The target was a RelE/StbE family addiction module toxin from Methylopila, or possibly one domain of it. The site spanned helical surface and neighbouring strands, mixing nonpolar patches with charged side chains.

Target sequence: MIVRYTARARDHLRAIGDHIGQDDPIAAGRVLDRIGQAVSRLEAFPLSGRRGRRRGSYELLVPRLPYIVVYRMREDYVDILGVFHAARHPSTRTKP

Starting antibody Fv: VH: EVQLVQSGAEVKKPGSSVKVSCKASGYIFIFFDIHWVRQAPGQGLEWIGYIVINSKRKKYAQKFQGRVTLTSDKSTSTAYMELSSLRSEDTAVYYCARDTHDDYGFDVWGQGTTVTVSS VL: DIQMTQSPSSLSASVGDRVTITCRASEHKKSSLSWYQQKPGKVPKLLIYNNKNLGEGVPSRFSGSGSGTDFTLTISSLQPEDVATYYCQHGNNNLYTFGQGTRLEIK

Modelled complex:
Amino acid sequence: MIVRYTARARDHLRAIGDHIGQDDPIAAGRVLDRIGQAVSRLEAFPLSGRRGRRRGSYELLVPRLPYIVVYRMREDYVDILGVFHAARHPSTRTKP
Amino acid sequence: EVQLVQSGAEVKKPGSSVKVSCKASGYIFIFFDIHWVRQAPGQGLEWIGYIVINSKRKKYAQKFQGRVTLTSDKSTSTAYMELSSLRSEDTAVYYCARDTHDDYGFDVWGQGTTVTVSS
Amino acid sequence: DIQMTQSPSSLSASVGDRVTITCRASEHKKSSLSWYQQKPGKVPKLLIYNNKNLGEGVPSRFSGSGSGTDFTLTISSLQPEDVATYYCQHGNNNLYTFGQGTRLEIK
């Protein structure tokens, strides 16, 4: 599966990096790297996330970080729809 | 400011190799692809291939399969294109370009690197 | 691999003319078509992405249309600064191909 990022997902990632990077640029880089590592596993294991609230969407919890990757499966690729902080959207991201 | 800055011009002999660098700044390098495109003097644009920086997955145009290698270094935000077994028809300006992935458009281009292959 | 054929290979038009450049893919695939402008001595600039969307800072006189195998770039009212070579590009996240280019001049 080929992983693709939507413009919205890239905006989310930029905002995460900017927010953390105001106080700790090294930590921002590490957080973005770990989100990237979690997303890269979807190339081989696209069903490793749980089903999301919307039909056809999936949610991947980033290990040991408070971030949820929302994605959709297509015929040949995985679309990353957004990256959210778990505390900001726990009920809409964790259960129906 | 989003930028791609490429290494300087190269003059090479037939049969040798060239490695062109492309340093990215102003954006999160691992979430975009880097494409390589060349343009021979007076000719059109020719796609060479791409590298997905995050996963290191690569694709090459059939014409370049076996002669091109695309690599990257996340710690320096730099992509590389190496072309081996150079011939005179490889004389061209080589560009790197950023792909947004969502829309398949190359929205940011490096300034180009002139590679001249002469005997 | 998909081949992209542009028509015409060159054209000459007057300021204010409506200009149309076409691009044909050798086969129908799920894909996105982009258009690029390259002025003499400059790097290419993205004009149109995903068949019809204007790139950043691109004047509204440029438009893209088409689907499947047949695509069109239109300049509704040609301006002197539009002198360039125009390239279409097919992409599908796997393989990418440029058309051979269309050279546009002012007569």

The prefixes H: and L: mark the antibody's heavy and light chains, each numbered sequentially, and residues without a prefix belong to the toxin. All structures and binding effects were model predictions, so experiments might tell a different story.

At the outset, H:Ile28 and H:Phe31 in CDR-H1 lay against Leu13 and Leu32, with H:Phe31 also reaching Tyr5 and Gly36. CDR-H2 touched Gly36, Glu43 and Ile2, CDR-H3 rested on Arg4 and Thr6, and the framework residue H:Lys74 formed a salt bridge with Asp33. Each mutant was compared with the best design so far, the incumbent.

## Mutant 1: H:32 and H:104

Tyrosine in place of H:Phe32 in CDR-H1, with methionine in place of H:Tyr104 in CDR-H3, was predicted to bind better and became the incumbent. The tyrosine lay against Arg10 as the phenylalanine had, and an aromatic face is a natural partner for arginine. H:Tyr104 had only grazed Arg4 and Tyr77, and the methionine made no lasting contact. These small differences did not explain the gain or show which mutation supplied it.

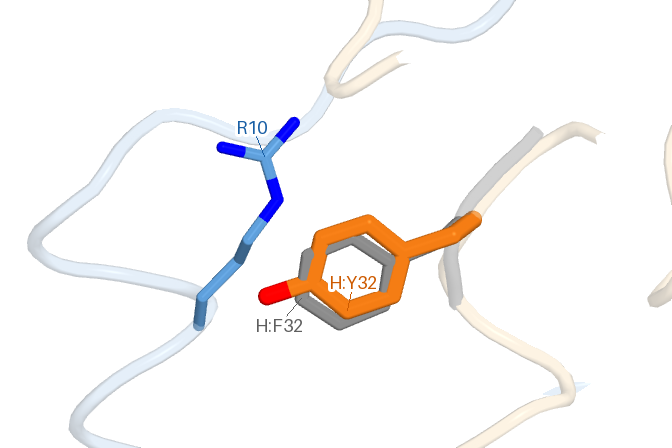
Tyrosine in place of H:Phe32 beside Arg10, with the old side chain gray, the new one orange and target residues blue. Throughout, dashed lines are the polar contacts of just the one model drawn; the text goes by what most predictions agree on, which may be fewer bonds.

## Mutant 2: H:57

With valine in place of H:Arg57 in CDR-H2, computed binding went down, and the incumbent stayed. The arginine had formed a salt bridge with Glu43, which the short, uncharged valine merely brushed. Losing that charge pair was the likely cost.

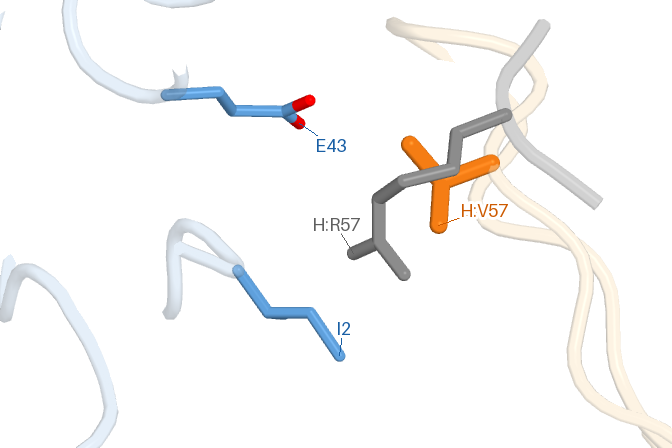
Valine in place of H:Arg57, with Ile2 and Glu43.

## Mutant 3: H:54 and H:102

Aspartate in place of H:Asn54 in CDR-H2 and glutamate in place of H:Asp102 in CDR-H3 were together predicted to destabilize the complex greatly. The asparagine had hydrogen-bonded to the Gly36 backbone, and H:Asp102 had paired with Arg10. The mutant could not be placed reliably on the toxin. Aspartate lacks asparagine's hydrogen-bond donor and glutamate lengthens the acid's reach, so either might have upset the fit.

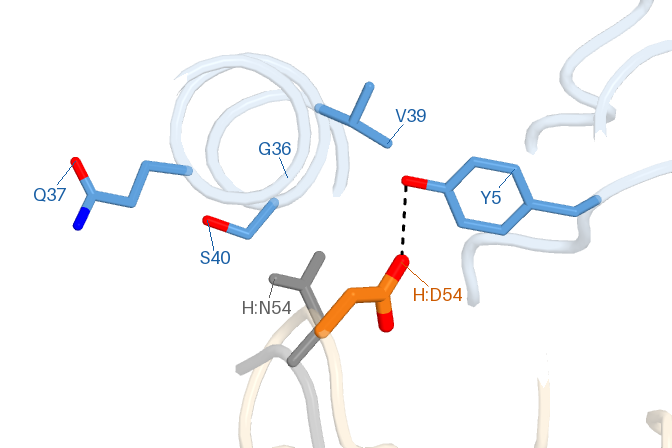
Aspartate in place of H:Asn54, near Gly36, Gln37 and Ser40.

## Mutant 4: H:54

Methionine in place of H:Asn54 outperformed the incumbent in silico and was carried forward. The hydrogen bond to the Gly36 backbone disappeared, as did one between neighbouring H:Ser55 and Glu43, but the methionine lay across both Gly36 and Gln37. Glycine leaves an open patch on a helix, and covering it with a flexible, nonpolar side chain was apparently worth more than those two bonds.

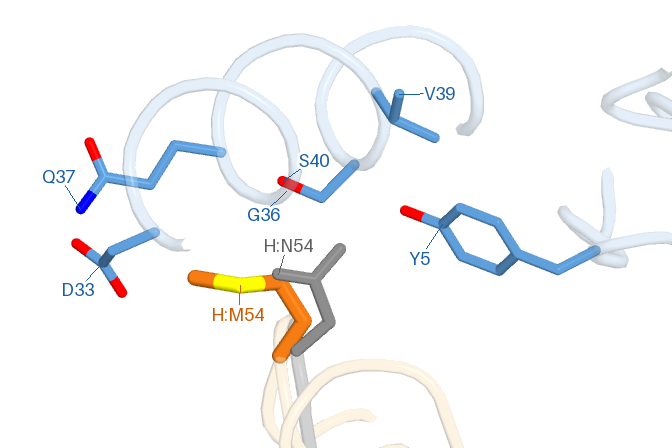
Methionine in place of H:Asn54, with Asp33, Gly36, Gln37 and Ser40.

## Mutant 5: H:55 and H:57

Arginine in place of H:Ser55 plus asparagine in place of H:Arg57, both in CDR-H2, sent computed binding sharply down. The serine had only skimmed Ser40 and Glu43, while H:Arg57 held the salt bridge to Glu43. No dependable binding arrangement emerged. An arginine two positions earlier seemingly could not stand in for the original, though its own bulk might also have hurt.

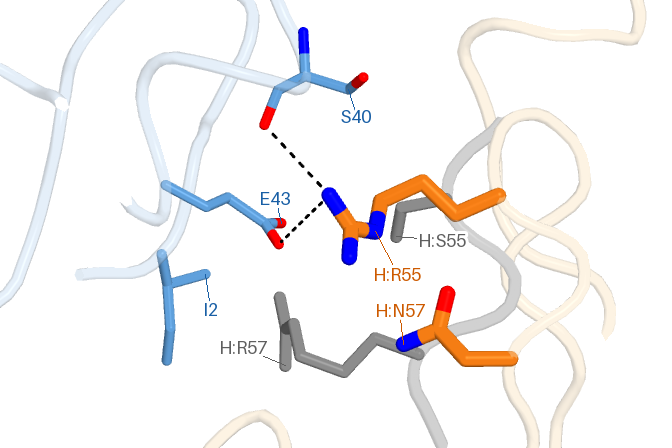
Arginine in place of H:Ser55 and asparagine in place of H:Arg57, with Ile2, Ser40 and Glu43.

## Mutant 6: H:52 and L:51

Asparagine in place of H:Val52 in CDR-H2, with alanine in place of L:Asn51 in CDR-L2, was predicted to stabilize the complex, and this mutant took over as incumbent. Neither position held steady contact with the toxin before or after. Elsewhere, H:Arg57 gained packing against Ile2, and H:Asp102 a hydrogen bond to the Ala7 backbone. The benefit was probably indirect, perhaps through loop positioning, and could not be assigned to either mutation.

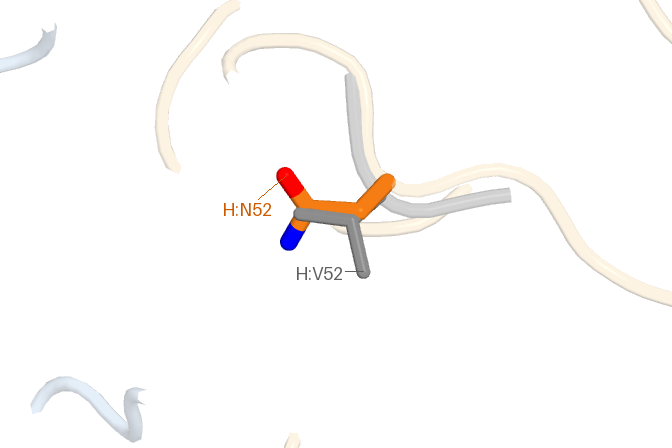
Asparagine in place of H:Val52, with no target residue near enough to draw.

## Mutant 7: H:101 and L:93

Aspartate in place of H:His101 in CDR-H3 and serine in place of L:Asn93 in CDR-L3 gave a mutant that underperformed in silico. The histidine had lightly touched Ile2, Val3 and Arg4, whereas the aspartate just grazed Arg10. The shorter serine still met Tyr77 but lacked the asparagine's hydrogen bond to it and its contact with Ile2. A salt bridge from L:Lys30 to Glu75 also went. The light chain's grip appeared looser, although either mutation could have been responsible.

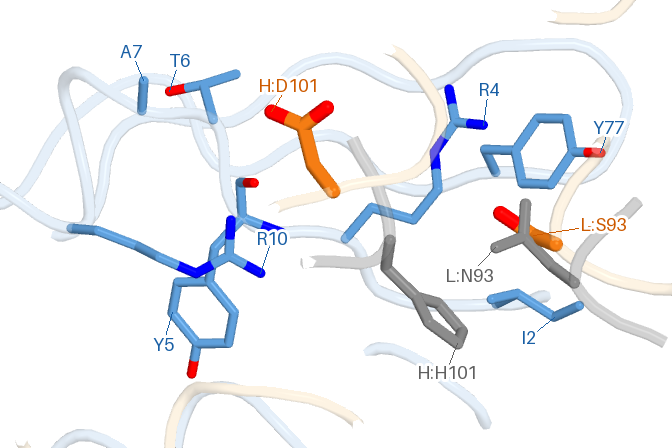
Serine in place of L:Asn93 and aspartate in place of H:His101, with Ile2, Arg4, Arg10 and Tyr77.

## Mutant 8: H:57

Valine in place of H:Arg57, now on the newer incumbent, was predicted to bind far worse. Here the arginine both leaned on Ile2 and paired with Glu43, and without it the antibody had no well-defined position on the toxin. That double duty might explain why the penalty was heavier than before.

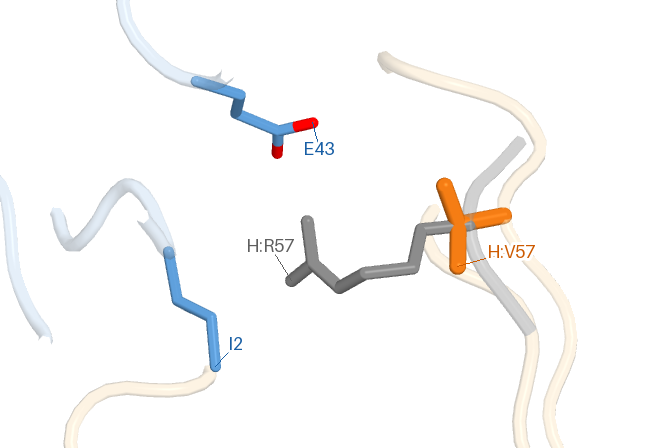
Valine in place of H:Arg57, shown with Ile2 and Glu43.

## Mutant 9: H:27

Computed binding fell steeply with aspartate in place of H:Tyr27 in CDR-H1. The tyrosine had no consistent target contact, and the aspartate gained a salt bridge to Arg14, while the distant pair between L:Lys30 and Glu75 was lost. That exchange hardly explained so large a drop. The aromatic ring might have been supporting the loop that carried H:Ile28 and H:Phe31.

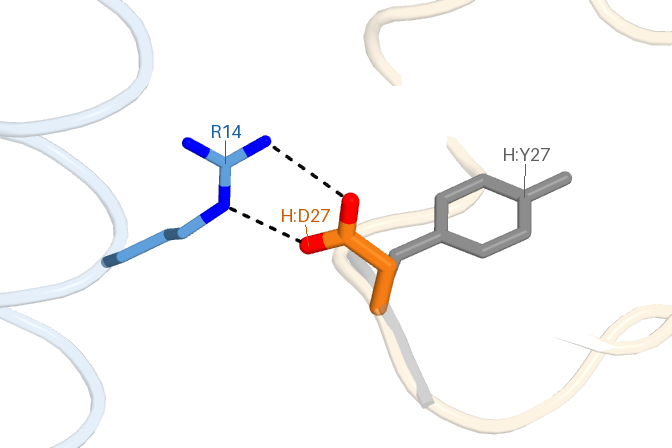
Aspartate in place of H:Tyr27, beside Arg14.

## Mutant 10: H:57 and H:101

Combining valine in place of H:Arg57 with aspartate in place of H:His101 was predicted to destabilize the complex severely. The incumbent's arginine had engaged Ile2 and Glu43, and its histidine had skirted the first strand, but the mutant's placement was too uncertain to assign contacts. Valine alone had already done comparable damage, so the aspartate evidently offered no rescue.

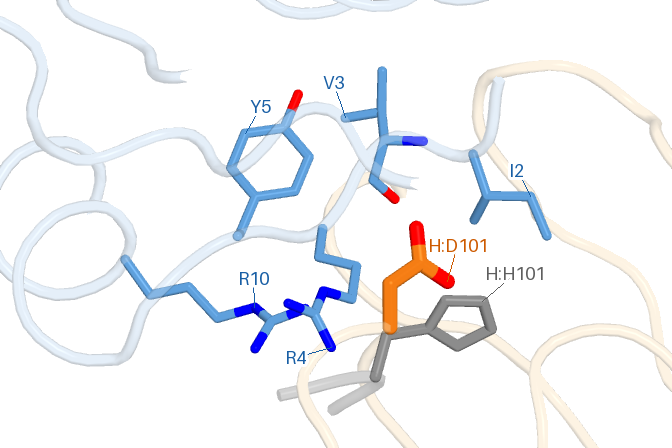
Aspartate in place of H:His101 near Ile2, Val3, Arg4 and Arg10, with the mutant laid onto the incumbent's pose.

## Mutant 11: H:27 and H:30

Arginine in place of H:Tyr27 and valine in place of H:Ile30, both in CDR-H1, underperformed by a wide margin in silico. The arginine reached Gly17 and Leu32, hydrogen-bonding to the Gly17 backbone and forming a salt bridge with Asp18. Position H:30 traded Leu32 for Tyr5 and Gly36, and H:Lys74 gained packing against Asp33. Meanwhile H:Ile28 lost Leu32, H:Phe31 lost Gly36 and H:Arg57 lost Ile2. The new contacts seemed to come at the expense of the established nonpolar fit, with neither mutation's share isolated.

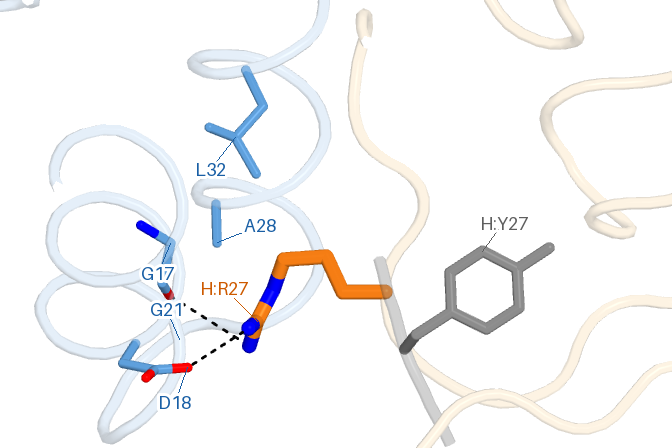
Arginine in place of H:Tyr27 near Gly17, Asp18 and Leu32, with the old binder laid onto the new pose.

## Mutant 12: H:31 and L:93

A mutant with tyrosine in place of both H:Phe31 in CDR-H1 and L:Asn93 in CDR-L3 was predicted to bind worse. H:Tyr31 kept the phenylalanine's contacts and added hydrogen bonds to the backbone of Leu32 and Gly36. L:Tyr93 retained Ile2 and Tyr77 and reached Arg4, but the hydrogen bond to Tyr77 vanished, along with a salt bridge from H:Asp103 to Arg4. Crowding near Arg4 or the cost of burying a hydroxyl at H:31 might have outweighed the additions.

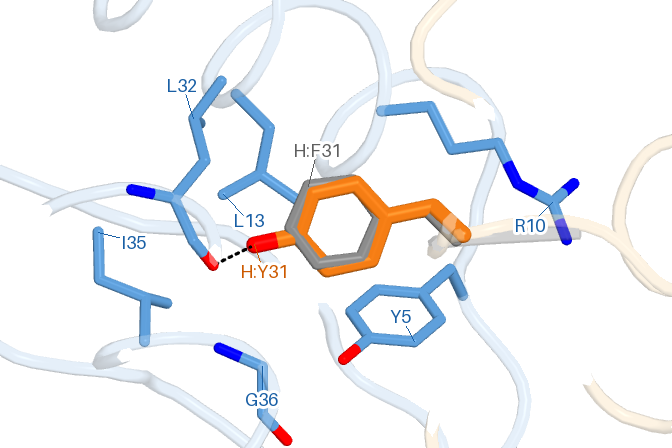
Tyrosine in place of H:Phe31, among Tyr5, Arg10, Leu13, Leu32 and Gly36.

## Mutant 13: L:92

Tyrosine in place of L:Asn92 in CDR-L3 lowered computed binding. The asparagine's backbone had hydrogen-bonded to Tyr77, while the tyrosine found no steady partner. L:Asn93 also lost its packing on Tyr77, H:Phe31 its contact with Gly36, and H:Asp102 its bond to Ala7. Since any residue offers backbone atoms, the bulky ring had probably shifted the loop or the antibody's seating.

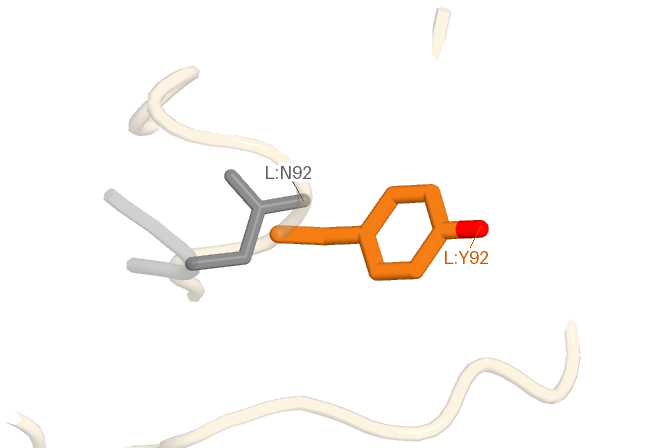
Tyrosine in place of L:Asn92, with no target residue within drawing range.

## Mutant 14: H:54 and L:30

Glutamine in place of H:Met54 in CDR-H2, paired with aspartate in place of L:Lys30 in CDR-L1, was predicted to bind much worse. The more polar glutamine still covered Gly36 and Gln37 but missed Asp33, which the methionine had reached. The charge reversal removed the salt bridge to Glu75, and H:Asp103 lost Arg4 too. Both poorer nonpolar cover and repulsion from Glu75 were plausible causes.

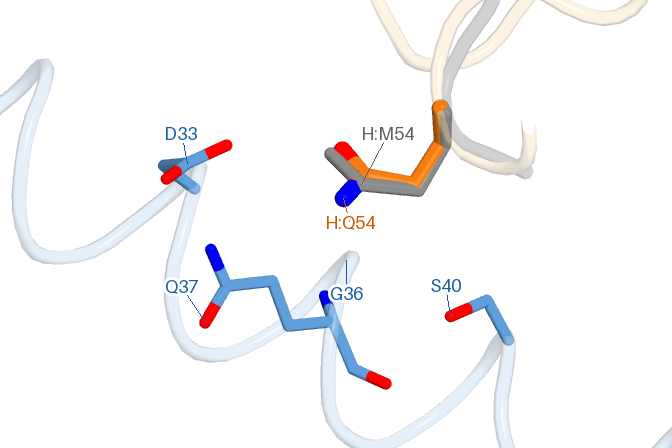
Glutamine in place of H:Met54, with Asp33, Gly36, Gln37 and Ser40.

## Mutant 15: H:55 and H:102

Computed binding dropped heavily with tyrosine in place of H:Ser55 in CDR-H2 and leucine in place of H:Asp102 in CDR-H3. The serine had sat at the fringe of Ser40 and Glu43, and the aspartate had rested on Thr6 while hydrogen-bonding to the Ala7 backbone. No trustworthy pose was found. Leucine's side chain cannot hydrogen-bond and tyrosine might have been too large, but the two effects were not separated.

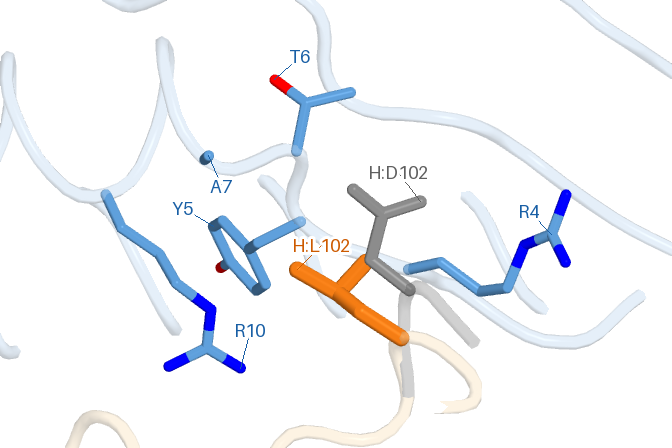
Leucine in place of H:Asp102, near Arg4, Thr6, Ala7 and Arg10.

## Mutant 16: H:101

Aspartate in place of H:His101, on its own, underperformed in silico, leaving the incumbent unchanged. The histidine's light contacts with Ile2, Val3 and Arg4 gave way to packing against Arg4, without a salt bridge. The contacts gave no clear reason for the loss, though a third consecutive aspartate in CDR-H3 might have been unfavorable. This mutation alone could have accounted for the decline in mutant 7.

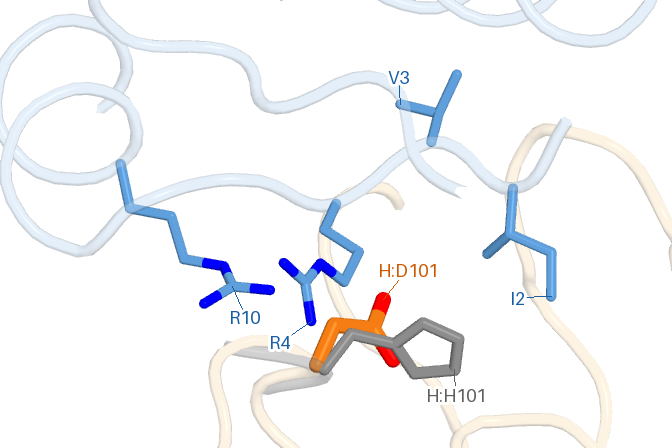
Aspartate in place of H:His101, with Ile2, Val3, Arg4 and Arg10.

## The overall best design

Mutant 6 finished as the best design, carrying H:Tyr32, H:Asn52, H:Met54, H:Met104 and L:Ala51. It was predicted to bind far better than the start, with moderate confidence in its modelled interface.

Final sequence: VH: EVQLVQSGAEVKKPGSSVKVSCKASGYIFIFYDIHWVRQAPGQGLEWIGYINIMSKRKKYAQKFQGRVTLTSDKSTSTAYMELSSLRSEDTAVYYCARDTHDDMGFDVWGQGTTVTVSS VL: DIQMTQSPSSLSASVGDRVTITCRASEHKKSSLSWYQQKPGKVPKLLIYNAKNLGEGVPSRFSGSGSGTDFTLTISSLQPEDVATYYCQHGNNNLYTFGQGTRLEIK

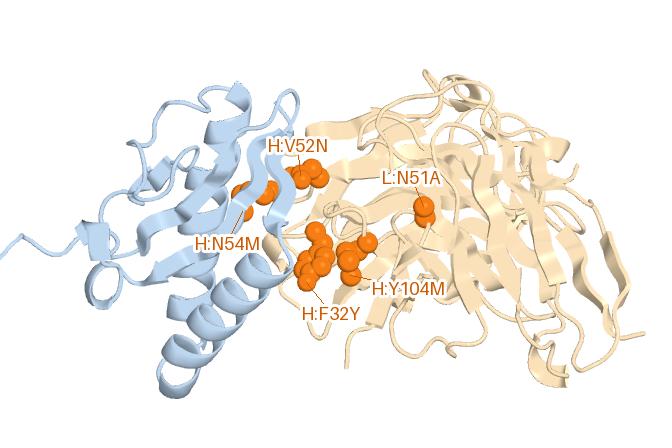
The whole final complex, with the target pale blue, the binder pale orange and side chains differing from the start as orange spheres.

The predictions favored a nonpolar core on the toxin's helices. H:Ile28, H:Ile30 and H:Phe31 together covered Leu13, Leu32 and nearby Tyr5, with the aromatic H:Tyr32 against Arg10. Over Gly36 and Gln37, the flexible, nonpolar H:Met54 was preferred to asparagine.

Around that core, they favored a long, positive side chain at H:57 for Glu43 and Ile2. The best design also paired H:Lys74 with Asp33, L:Lys30 with Glu75 and H:Asp103 with Arg4, while the backbones of H:Phe31 and H:Thr100 hydrogen-bonded to Arg10. Compact polar residues completed the interface, with H:Asp102 at Thr6 and Ala7, and L:Asn92 and L:Asn93 at Tyr77.

The clearest changes to avoid were valine at H:57, aspartate at H:27 or H:101, and tyrosine at L:92. Bulk at H:55 and replacements of H:Asp102 or L:Lys30 were also suspect, though tested only in pairs. Overall, the predictions favored preserving the nonpolar fit and its surrounding charge pairs over adding new polar contacts at their expense.